The surface this antibody Fv covers combines acidic loops with a hydrophobic patch where strands meet a helix. It belongs to tRNA 2-thiouridine synthesizing protein C from Umboniibacter, whose sequence here may be a single domain. Every structure, and every gain, loss or lack of change described, is a computational estimate rather than a measurement.

Target: MRDLLICFTSDPYATPVAQERIDLLIAALNFDRDAALLLLGPSALALNTVQSPSFAKSAAAKLQLLELFDLEDIFVCSSSLPKQTVVPVKELPKSELKALMDEFKNVWIL

Starting design: VH: EVQLVESGGGLVQPGGSLRLSCEASEITFSSHRMNWVRQAPGKGLEWVSIIRKLGSTYYADSVKGRFTISRDNSKNTMYLQMNSLRAEDTAVYYCARETDTDYFDFWGQGTLVTVSS VL: QSVLTQPPSVSAAPGQKVTISCSGSSSNIRWRYVSWYQQLPGTAPKLLIYDGNKRPSGIPDRFSGSKSGTSATLGITGLQTGDEADYYCGTYDSSTRSWVFGGGTKLTVL

Here is the predicted structure of the unmutated complex.
Amino acid sequence: MRDLLICFTSDPYATPVAQERIDLLIAALNFDRDAALLLLGPSALALNTVQSPSFAKSAAAKLQLLELFDLEDIFVCSSSLPKQTVVPVKELPKSELKALMDEFKNVWIL
Amino acid sequence: EVQLVESGGGLVQPGGSLRLSCEASEITFSSHRMNWVRQAPGKGLEWVSIIRKLGSTYYADSVKGRFTISRDNSKNTMYLQMNSLRAEDTAVYYCARETDTDYFDFWGQGTLVTVSS
Amino acid sequence: QSVLTQPPSVSAAPGQKVTISCSGSSSNIRWRYVSWYQQLPGTAPKLLIYDGNKRPSGIPDRFSGSKSGTSATLGITGLQTGDEADYYCGTYDSSTRSWVFGGGTKLTVL
């Protein structure tokens, strides 16, 4: 049984809190936790290869940092998933979400 | 074109040490997880160790505490320090480059390690 | 005993087809891509199938991969004598944070 599944459900650019939640995942990986990421619904917008520069760091750039911290599993369930993504992902149908969540001791919905 | 070249294999007595090297011919070495995979004569593939992009390491239980993997990204080289060698460590040792989607796209030719009295 | 289970050998006549199975668990095959490697006698392993059913350049389309639940299958059609080799499945295992391989399958073309 794995340790932690972190689920993002909202547009990463809708509030500053969404960006801070990605930073929390980076911190958890720095402590060598067995963690995976699940992107649901609008949170899949962070996977787009074309994002406008802003004063805030892009969500795509933060996801690429997770790869440097050896995050191995990024699952996605979204109708808006782009054909090309900034990081490798594993697409899931909705029917598989329960089975995936059951593999983890802790499921955090952020 | 990616080439991986292992070196440092040879004959060693039980309890001895060897250091293997794997040199890559490409500038993207630092962007890949690197692995050692071994194959005893007439046997199957056995994963030995991984070093990840930021330097974290994991080992097979059979070698944990005796082997140390390391990398020098400035030299495009990965190393395997093998201490307290045993007869069952006798194998061809391959270095293998891992991609971000979890497969080994390039393998070296292997270097033979023989542990015998 | 290998974490992934393969039949030790398979055989068929030239022009026929074979399948090679690879049985794993929910800590490996269920949620991950399986890769397949061909090892010709006296040579290093070579990538044959990645990302489930993708082939690197130079691998003919008579080699295919599939996955169902905790099992993966390599299919080879139009067998040729040059296909005689050992075939290995491999994947990452999340419970041990390590790579695992099947025990290998020796293909004989009779």

Numbering runs sequentially along each chain, without a standard antibody scheme.

## Variant 1

Q: What happens with heavy-chain S56→H and Y58→N, plus light-chain Y33→S?

A: Heavy-chain S56 grazes target D70 and Y58 hydrogen-bonds to target D32, while light-chain Y33 brushes target V89. The combination is predicted to be neutral. H56 rests against D32, and the other new residues make no lasting contact. New light-chain hydrogen bonds to target E103 and R2 may offset the lost one. The starting design stays.

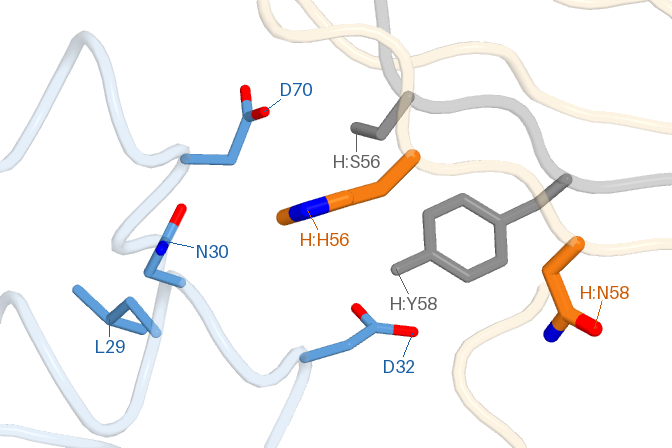
Heavy-chain S56→H and Y58→N near target D32 and D70, with old side chains gray, new ones orange and target residues blue. Dashes in these pictures mark polar contacts in a single prediction; only those that persist from model to model count as bonds in the text.

## Variant 2

Q: How does heavy-chain R52→N fare with light-chain R30→S and S94→N?

A: Heavy-chain R52 lies against target D70 and forms a salt bridge with E72. Light-chain R30 pairs with target E96, and S94 touches target R2. The variant is predicted to bind much more weakly and is dropped. No reliable pose emerges, plausibly because it gives up positive charges facing acidic residues.

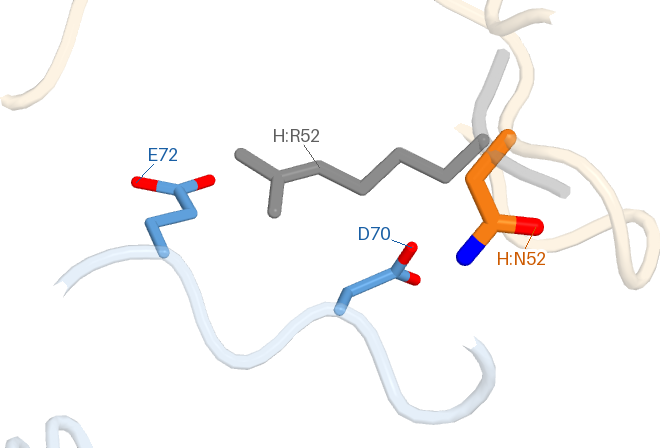
Heavy-chain R52→N, overlaid on the earlier pose, near target D70 and E72.

## Variant 3

Q: What do heavy-chain T101→S and Y103→R do?

A: In CDR-H3, T101 rests on target P88, while Y103 has no stable contact. The pair is predicted to improve binding, giving a new best design so far. Neither new side chain holds the target, but neighboring heavy-chain D102 gains a salt bridge with target K90. The benefit may therefore come from repositioning the loop.

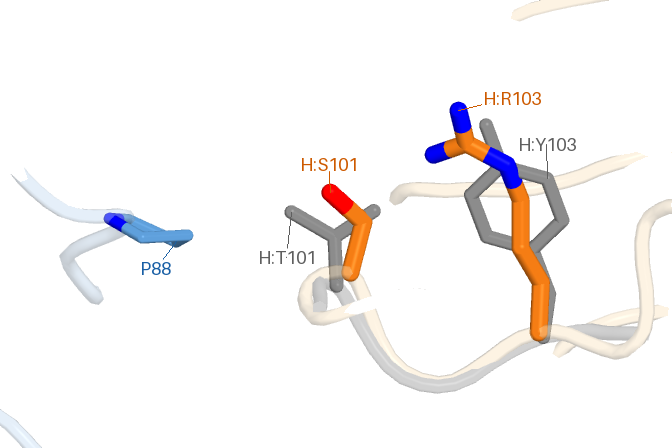
Heavy-chain T101→S and Y103→R, with target P88.

## Variant 4

Q: What about heavy-chain Y58→R with light-chain S26→V and R30→S?

A: Heavy-chain Y58 hydrogen-bonds to target D32; light-chain S26 skims target E103 and R30 pairs with E96. This variant underperforms in silico and is set aside. R58 and V26 find no steady partner, and S30 only grazes E96. Since variant 1 tolerates losing Y58, the missing salt bridge is a reasonable suspect.

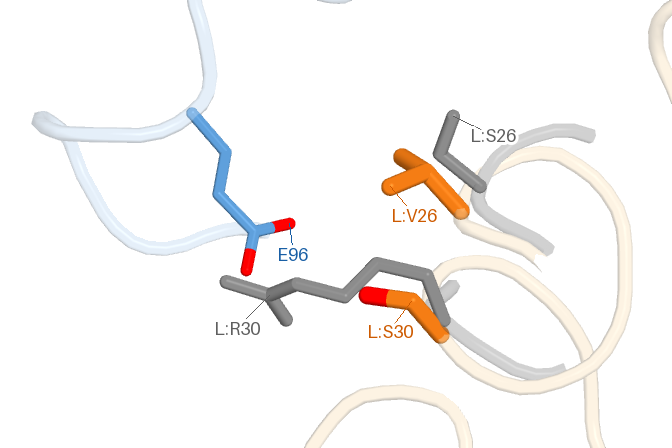
Light-chain R30→S and S26→V near target E96, with the earlier binder overlaid on the new pose.

## Variant 5

Q: What does heavy-chain K53→I do alone?

A: This CDR-H2 lysine hydrogen-bonds to target D70 through its backbone. The edit is predicted to be neutral and is not kept. I53 leans on target L68, and heavy-chain S56 gains a hydrogen bond to D70, suggesting an even trade of contacts.

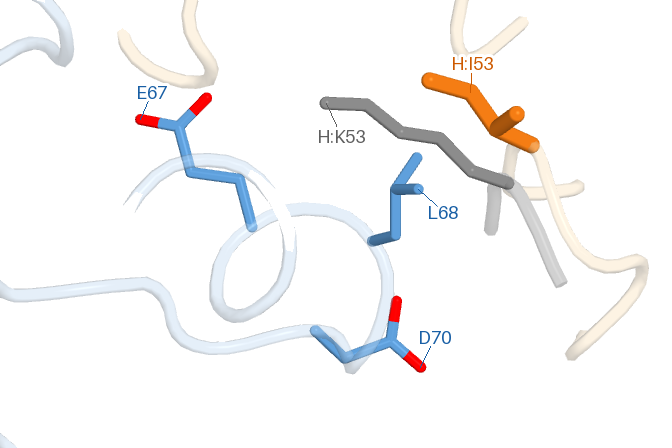
Heavy-chain K53→I beside target E67, L68 and D70.

## Variant 6

Q: What follows from heavy-chain D100→F with light-chain R30→F and S94→G?

A: Heavy-chain D100 touches target E67 despite their shared negative charge. Light-chain R30 pairs with target E96, and S94 meets R2. Together the edits are predicted to impair binding severely and are discarded. The binder cannot be placed with confidence. Any relief of repulsion may be outweighed by the lost salt bridge or added bulk.

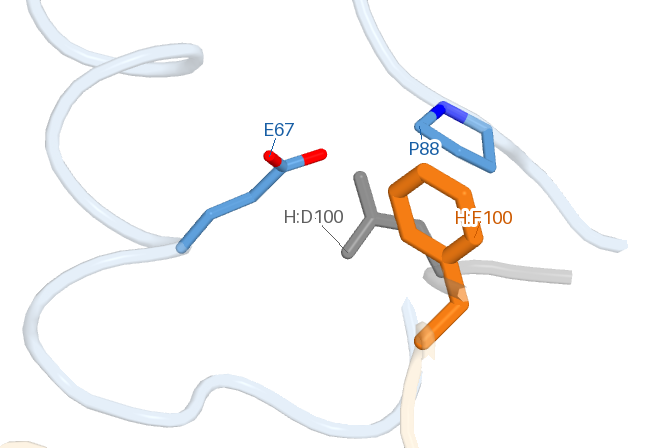
Heavy-chain D100→F near target E67 and P88.

## Variant 7

Q: How does heavy-chain K53→H compare?

A: K53 still contributes its backbone hydrogen bond to target D70. Predicted binding is essentially unchanged, so the lysine stays. H53 contacts target L68 and heavy-chain R52 gains a salt bridge with D70, while heavy-chain L54 and Y58 let go of target F69 and D32. These changes may cancel.

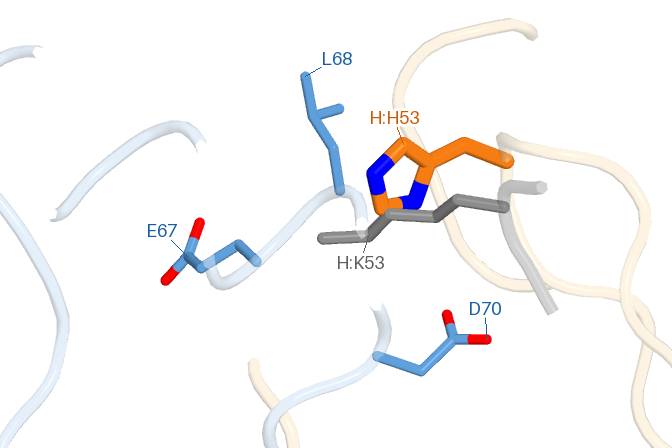
Heavy-chain K53→H beside target E67, L68 and D70.

## Variant 8

Q: What is the effect of light-chain W31→K and Y92→R?

A: W31 covers target F75, E96, A99, L100 and E103, and Y92 lies against target E72. The pair is predicted to be strongly deleterious and is not retained. No dependable pose remains. Although acidic residues are nearby, flexible charged side chains probably cannot replace the broad packing of aromatic rings.

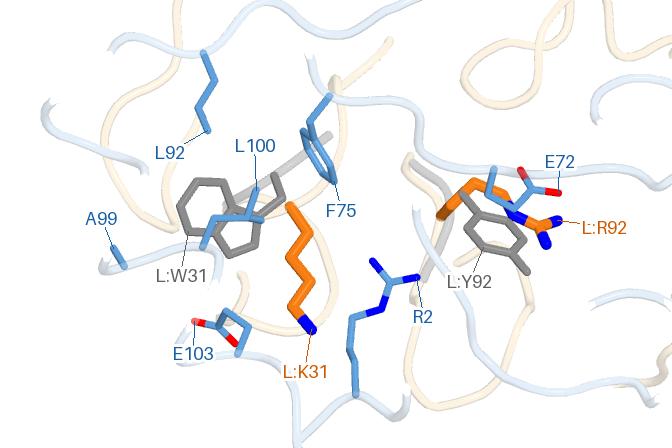
Light-chain W31→K and Y92→R, overlaid on the earlier pose, near target E72, F75 and L100.

## Variant 9

Q: And heavy-chain K53→R?

A: The lysine's link is again through its backbone to target D70. The edit is predicted to be neutral, leaving the best design so far unchanged. R53 forms a salt bridge with target E67 and touches L68, while light-chain R97 loses a hydrogen bond to the target D32 backbone. Position 53 appears tolerant of quite different side chains.

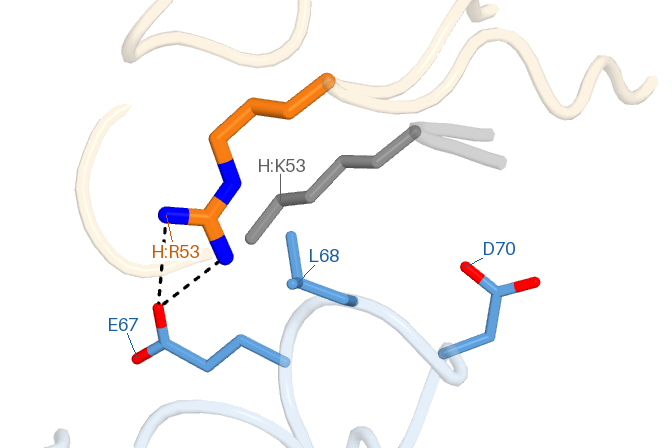
Heavy-chain K53→R beside target E67, L68 and D70.

## Variant 10

Q: What comes of heavy-chain R52→E with light-chain Y92→F?

A: Both original residues touch target E72, R52 through a salt bridge, and R52 also contacts target D70. Far weaker binding is predicted, and neither edit is kept. The pose becomes uncertain. Placing a negative charge among acidic residues is the likelier cause, though the tyrosine's lost hydroxyl may contribute.

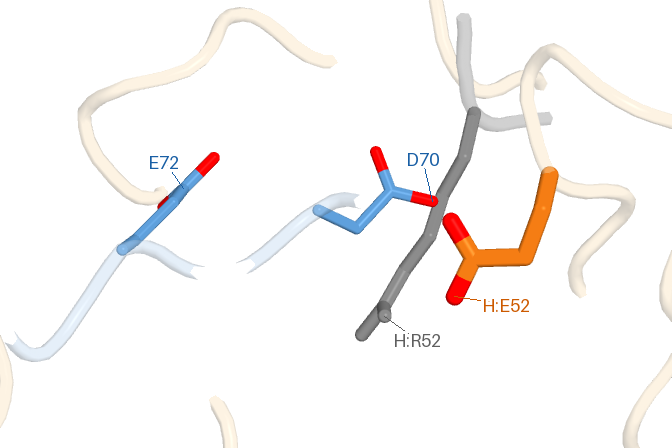
Heavy-chain R52→E near target D70 and E72.

## Variant 11

Q: What does heavy-chain T99→I change?

A: T99, in CDR-H3, has no persistent target contact. The variant outperforms in silico and becomes the best design so far. I99 makes no steady contact either, but heavy-chain R52 gains a salt bridge with target D70, heavy-chain S56 a hydrogen bond to D32, and light-chain Y92 one to E72. Some packing on target E67 and L68 disappears. The effect seems indirect, perhaps through loop shape.

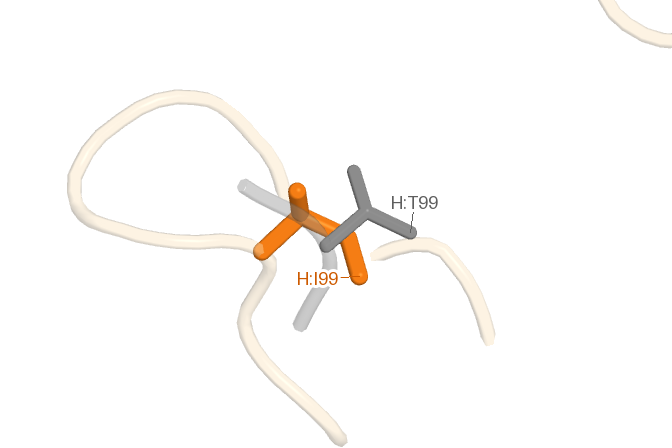
Heavy-chain T99→I, with no target residue close enough to show.

## Variant 12

Q: How do heavy-chain K53→I and L54→I fare with light-chain I29→P?

A: Heavy-chain K53 now contacts target D70 and the E67 backbone, and L54 touches F69. Light-chain I29 has no steady target contact. The variant is predicted to bind more tightly, and all three edits carry forward.

I53 packs against target L68 and D70, and I54 against D32, F69 and D70; both backbones hydrogen-bond to D70. P29 stays off the target, while light-chain S94 gains a hydrogen bond to target E72. A closer CDR-H2 fit may explain the result, but K53→I alone was neutral earlier, and no single edit can be credited.

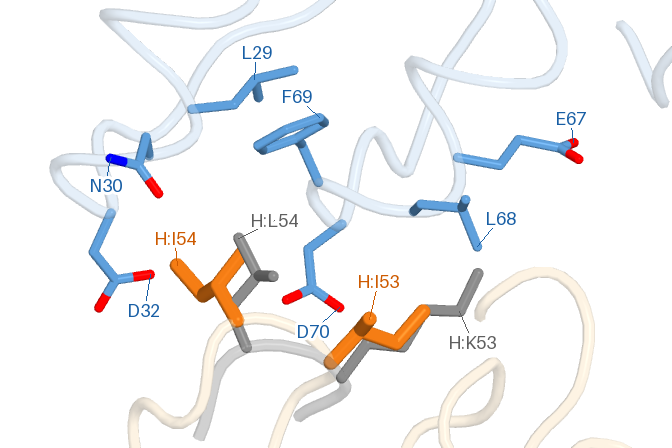
Heavy-chain K53→I and L54→I near target D32, L68, F69 and D70.

## Variant 13

Q: What happens with heavy-chain D100→S and light-chain V34→L?

A: D100 sits near the like-charged target E67, and V34 has no regular target contact. The edits are predicted to impair binding greatly and are left behind. No trustworthy pose results. The contacts do not explain this, since removing repulsion would ordinarily help.

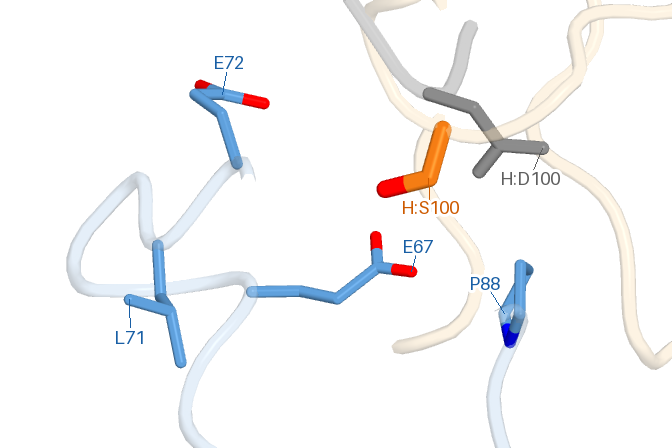
Heavy-chain D100→S near target E67, E72 and P88.

## Variant 14

Q: What about heavy-chain I54→M with light-chain S94→V?

A: I54 fits against target D32, F69 and D70, while S94 touches target R2 and hydrogen-bonds to E72. The variant underperforms badly in silico and is dropped. Its placement is unresolved. Valine lacks serine's hydroxyl, and methionine may fit less snugly than branched isoleucine; either could matter.

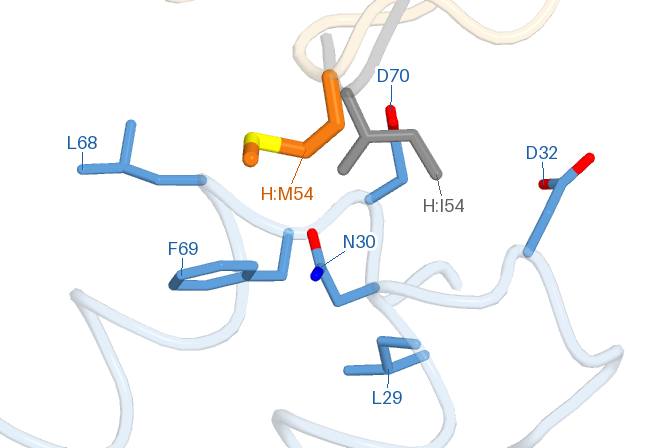
Heavy-chain I54→M, overlaid on the earlier pose, near target D32, F69 and D70.

## Variant 15

Q: What if heavy-chain D100→S and light-chain V34→L are joined by light-chain R30→S?

A: D100 neighbors target E67, V34 lacks a steady contact, and R30 pairs with target E96. Much weaker binding is predicted, so none is kept. The pose shifts: S100 reaches target P88 and K90, S30 and L34 hold nothing, and light-chain W31 leaves target F75 and L100. The new contacts apparently cannot make up for loosening the hydrophobic patch.

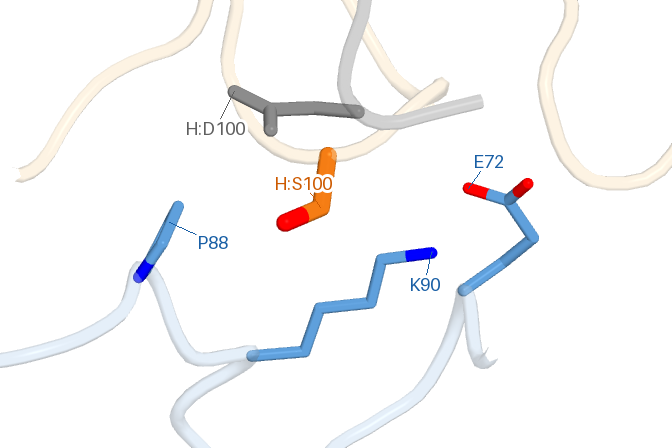
Heavy-chain D100→S near target E72, P88 and K90.

## Variant 16

Q: How does heavy-chain I54→K fare with light-chain R30→S?

A: I54 packs against target D32, F69 and D70, and R30 bridges to target E96. The pair is predicted to be highly deleterious and is discarded. K54 keeps the backbone bond to D70 and forms a salt bridge with D32, but heavy-chain R52 and S56 lose D32, and S30 has no partner. The lysine may simply displace existing interactions while sacrificing packing.

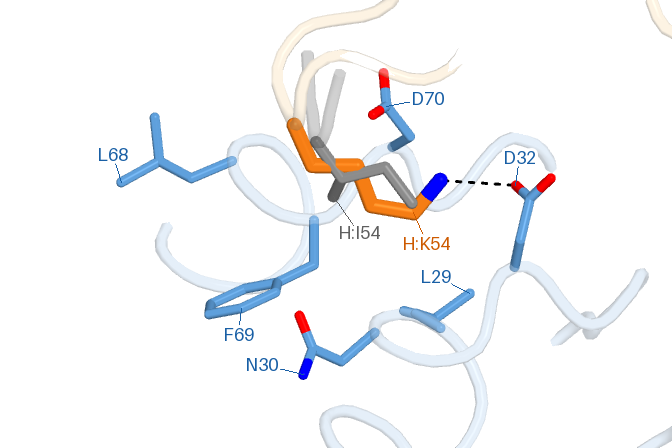
Heavy-chain I54→K near target D32, F69 and D70.

## Variant 17

Q: What results from heavy-chain R33→F with light-chain W31→L and Y92→W?

A: Heavy-chain R33 forms a salt bridge with target D70. Light-chain W31 covers target F75, L92, E96 and L100, and Y92 hydrogen-bonds to E72. Predicted binding falls sharply, and the edits are not adopted. No convincing pose is found. Lost charge, a smaller hydrophobic side chain and a missing hydroxyl could each contribute.

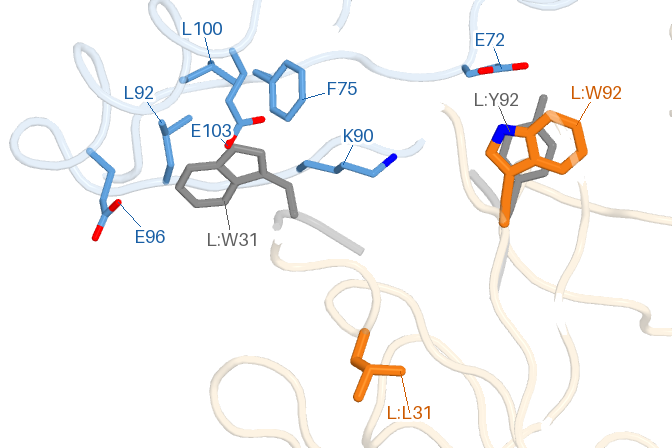
Light-chain W31→L and Y92→W, overlaid on the earlier pose, near target E72, F75, L92 and L100.

## Variant 18

Q: What does light-chain R97→Y do?

A: This CDR-L3 arginine forms salt bridges with target D32 and E72 and hydrogen-bonds to the backbone of target D32 and R33. The edit is predicted to impair binding severely, so arginine stays. Y97 reaches the backbone of target D32 and D34 and packs against D34, but forms no salt bridge. Positive charge spanning the acidic loops therefore seems important.

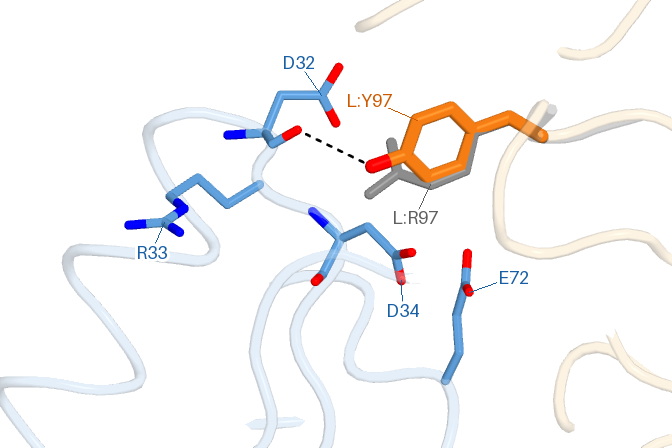
Light-chain R97→Y near target D32, R33, D34 and E72.

## What the predictions favor

The overall best is variant 12, carrying heavy-chain K53→I, L54→I, T99→I, T101→S and Y103→R, plus light-chain I29→P. It is predicted to bind far more tightly than the starting design, with moderate confidence in the modelled interface.

Final design: VH: EVQLVESGGGLVQPGGSLRLSCEASEITFSSHRMNWVRQAPGKGLEWVSIIRIIGSTYYADSVKGRFTISRDNSKNTMYLQMNSLRAEDTAVYYCAREIDSDRFDFWGQGTLVTVSS VL: QSVLTQPPSVSAAPGQKVTISCSGSSSNPRWRYVSWYQQLPGTAPKLLIYDGNKRPSGIPDRFSGSKSGTSATLGITGLQTGDEADYYCGTYDSSTRSWVFGGGTKLTVL

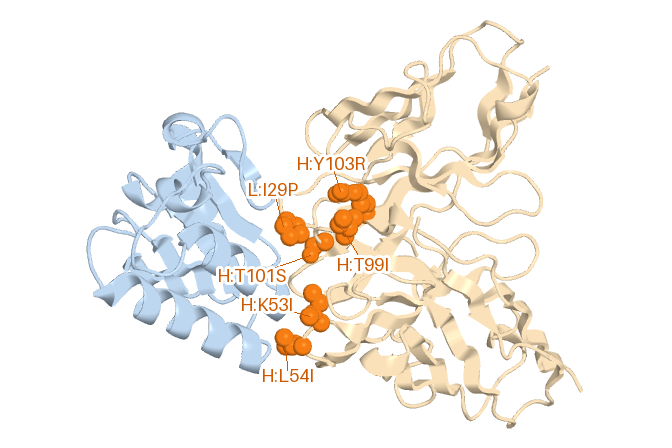
The final complex, with the target pale blue, the binder pale orange and side chains differing from the start as orange spheres.

The predictions favor arginines facing the target's acidic residues: heavy-chain R33 at D70, heavy-chain R52 and light-chain R97 at D32 and E72, light-chain R32 at E72 and D73, and light-chain R30 at E96. Only R97 is tested alone, though every variant replacing R30 or R52 underperforms in silico.

They also favor a large aromatic, light-chain W31, over target F75, L92 and L100, and branched hydrophobic heavy-chain I54 beside target F69. Hydroxyls on light-chain Y92 and S94 suit target E72. Heavy-chain position 53 is permissive, and CDR-H3 edits can help without touching the target.

The computed results argue against removing those arginines, placing negative charge beside target D70 and E72, or shrinking the tryptophan. They also caution against assuming that a new salt bridge, or removing an apparent repulsion such as heavy-chain D100 near target E67, will improve the whole interface.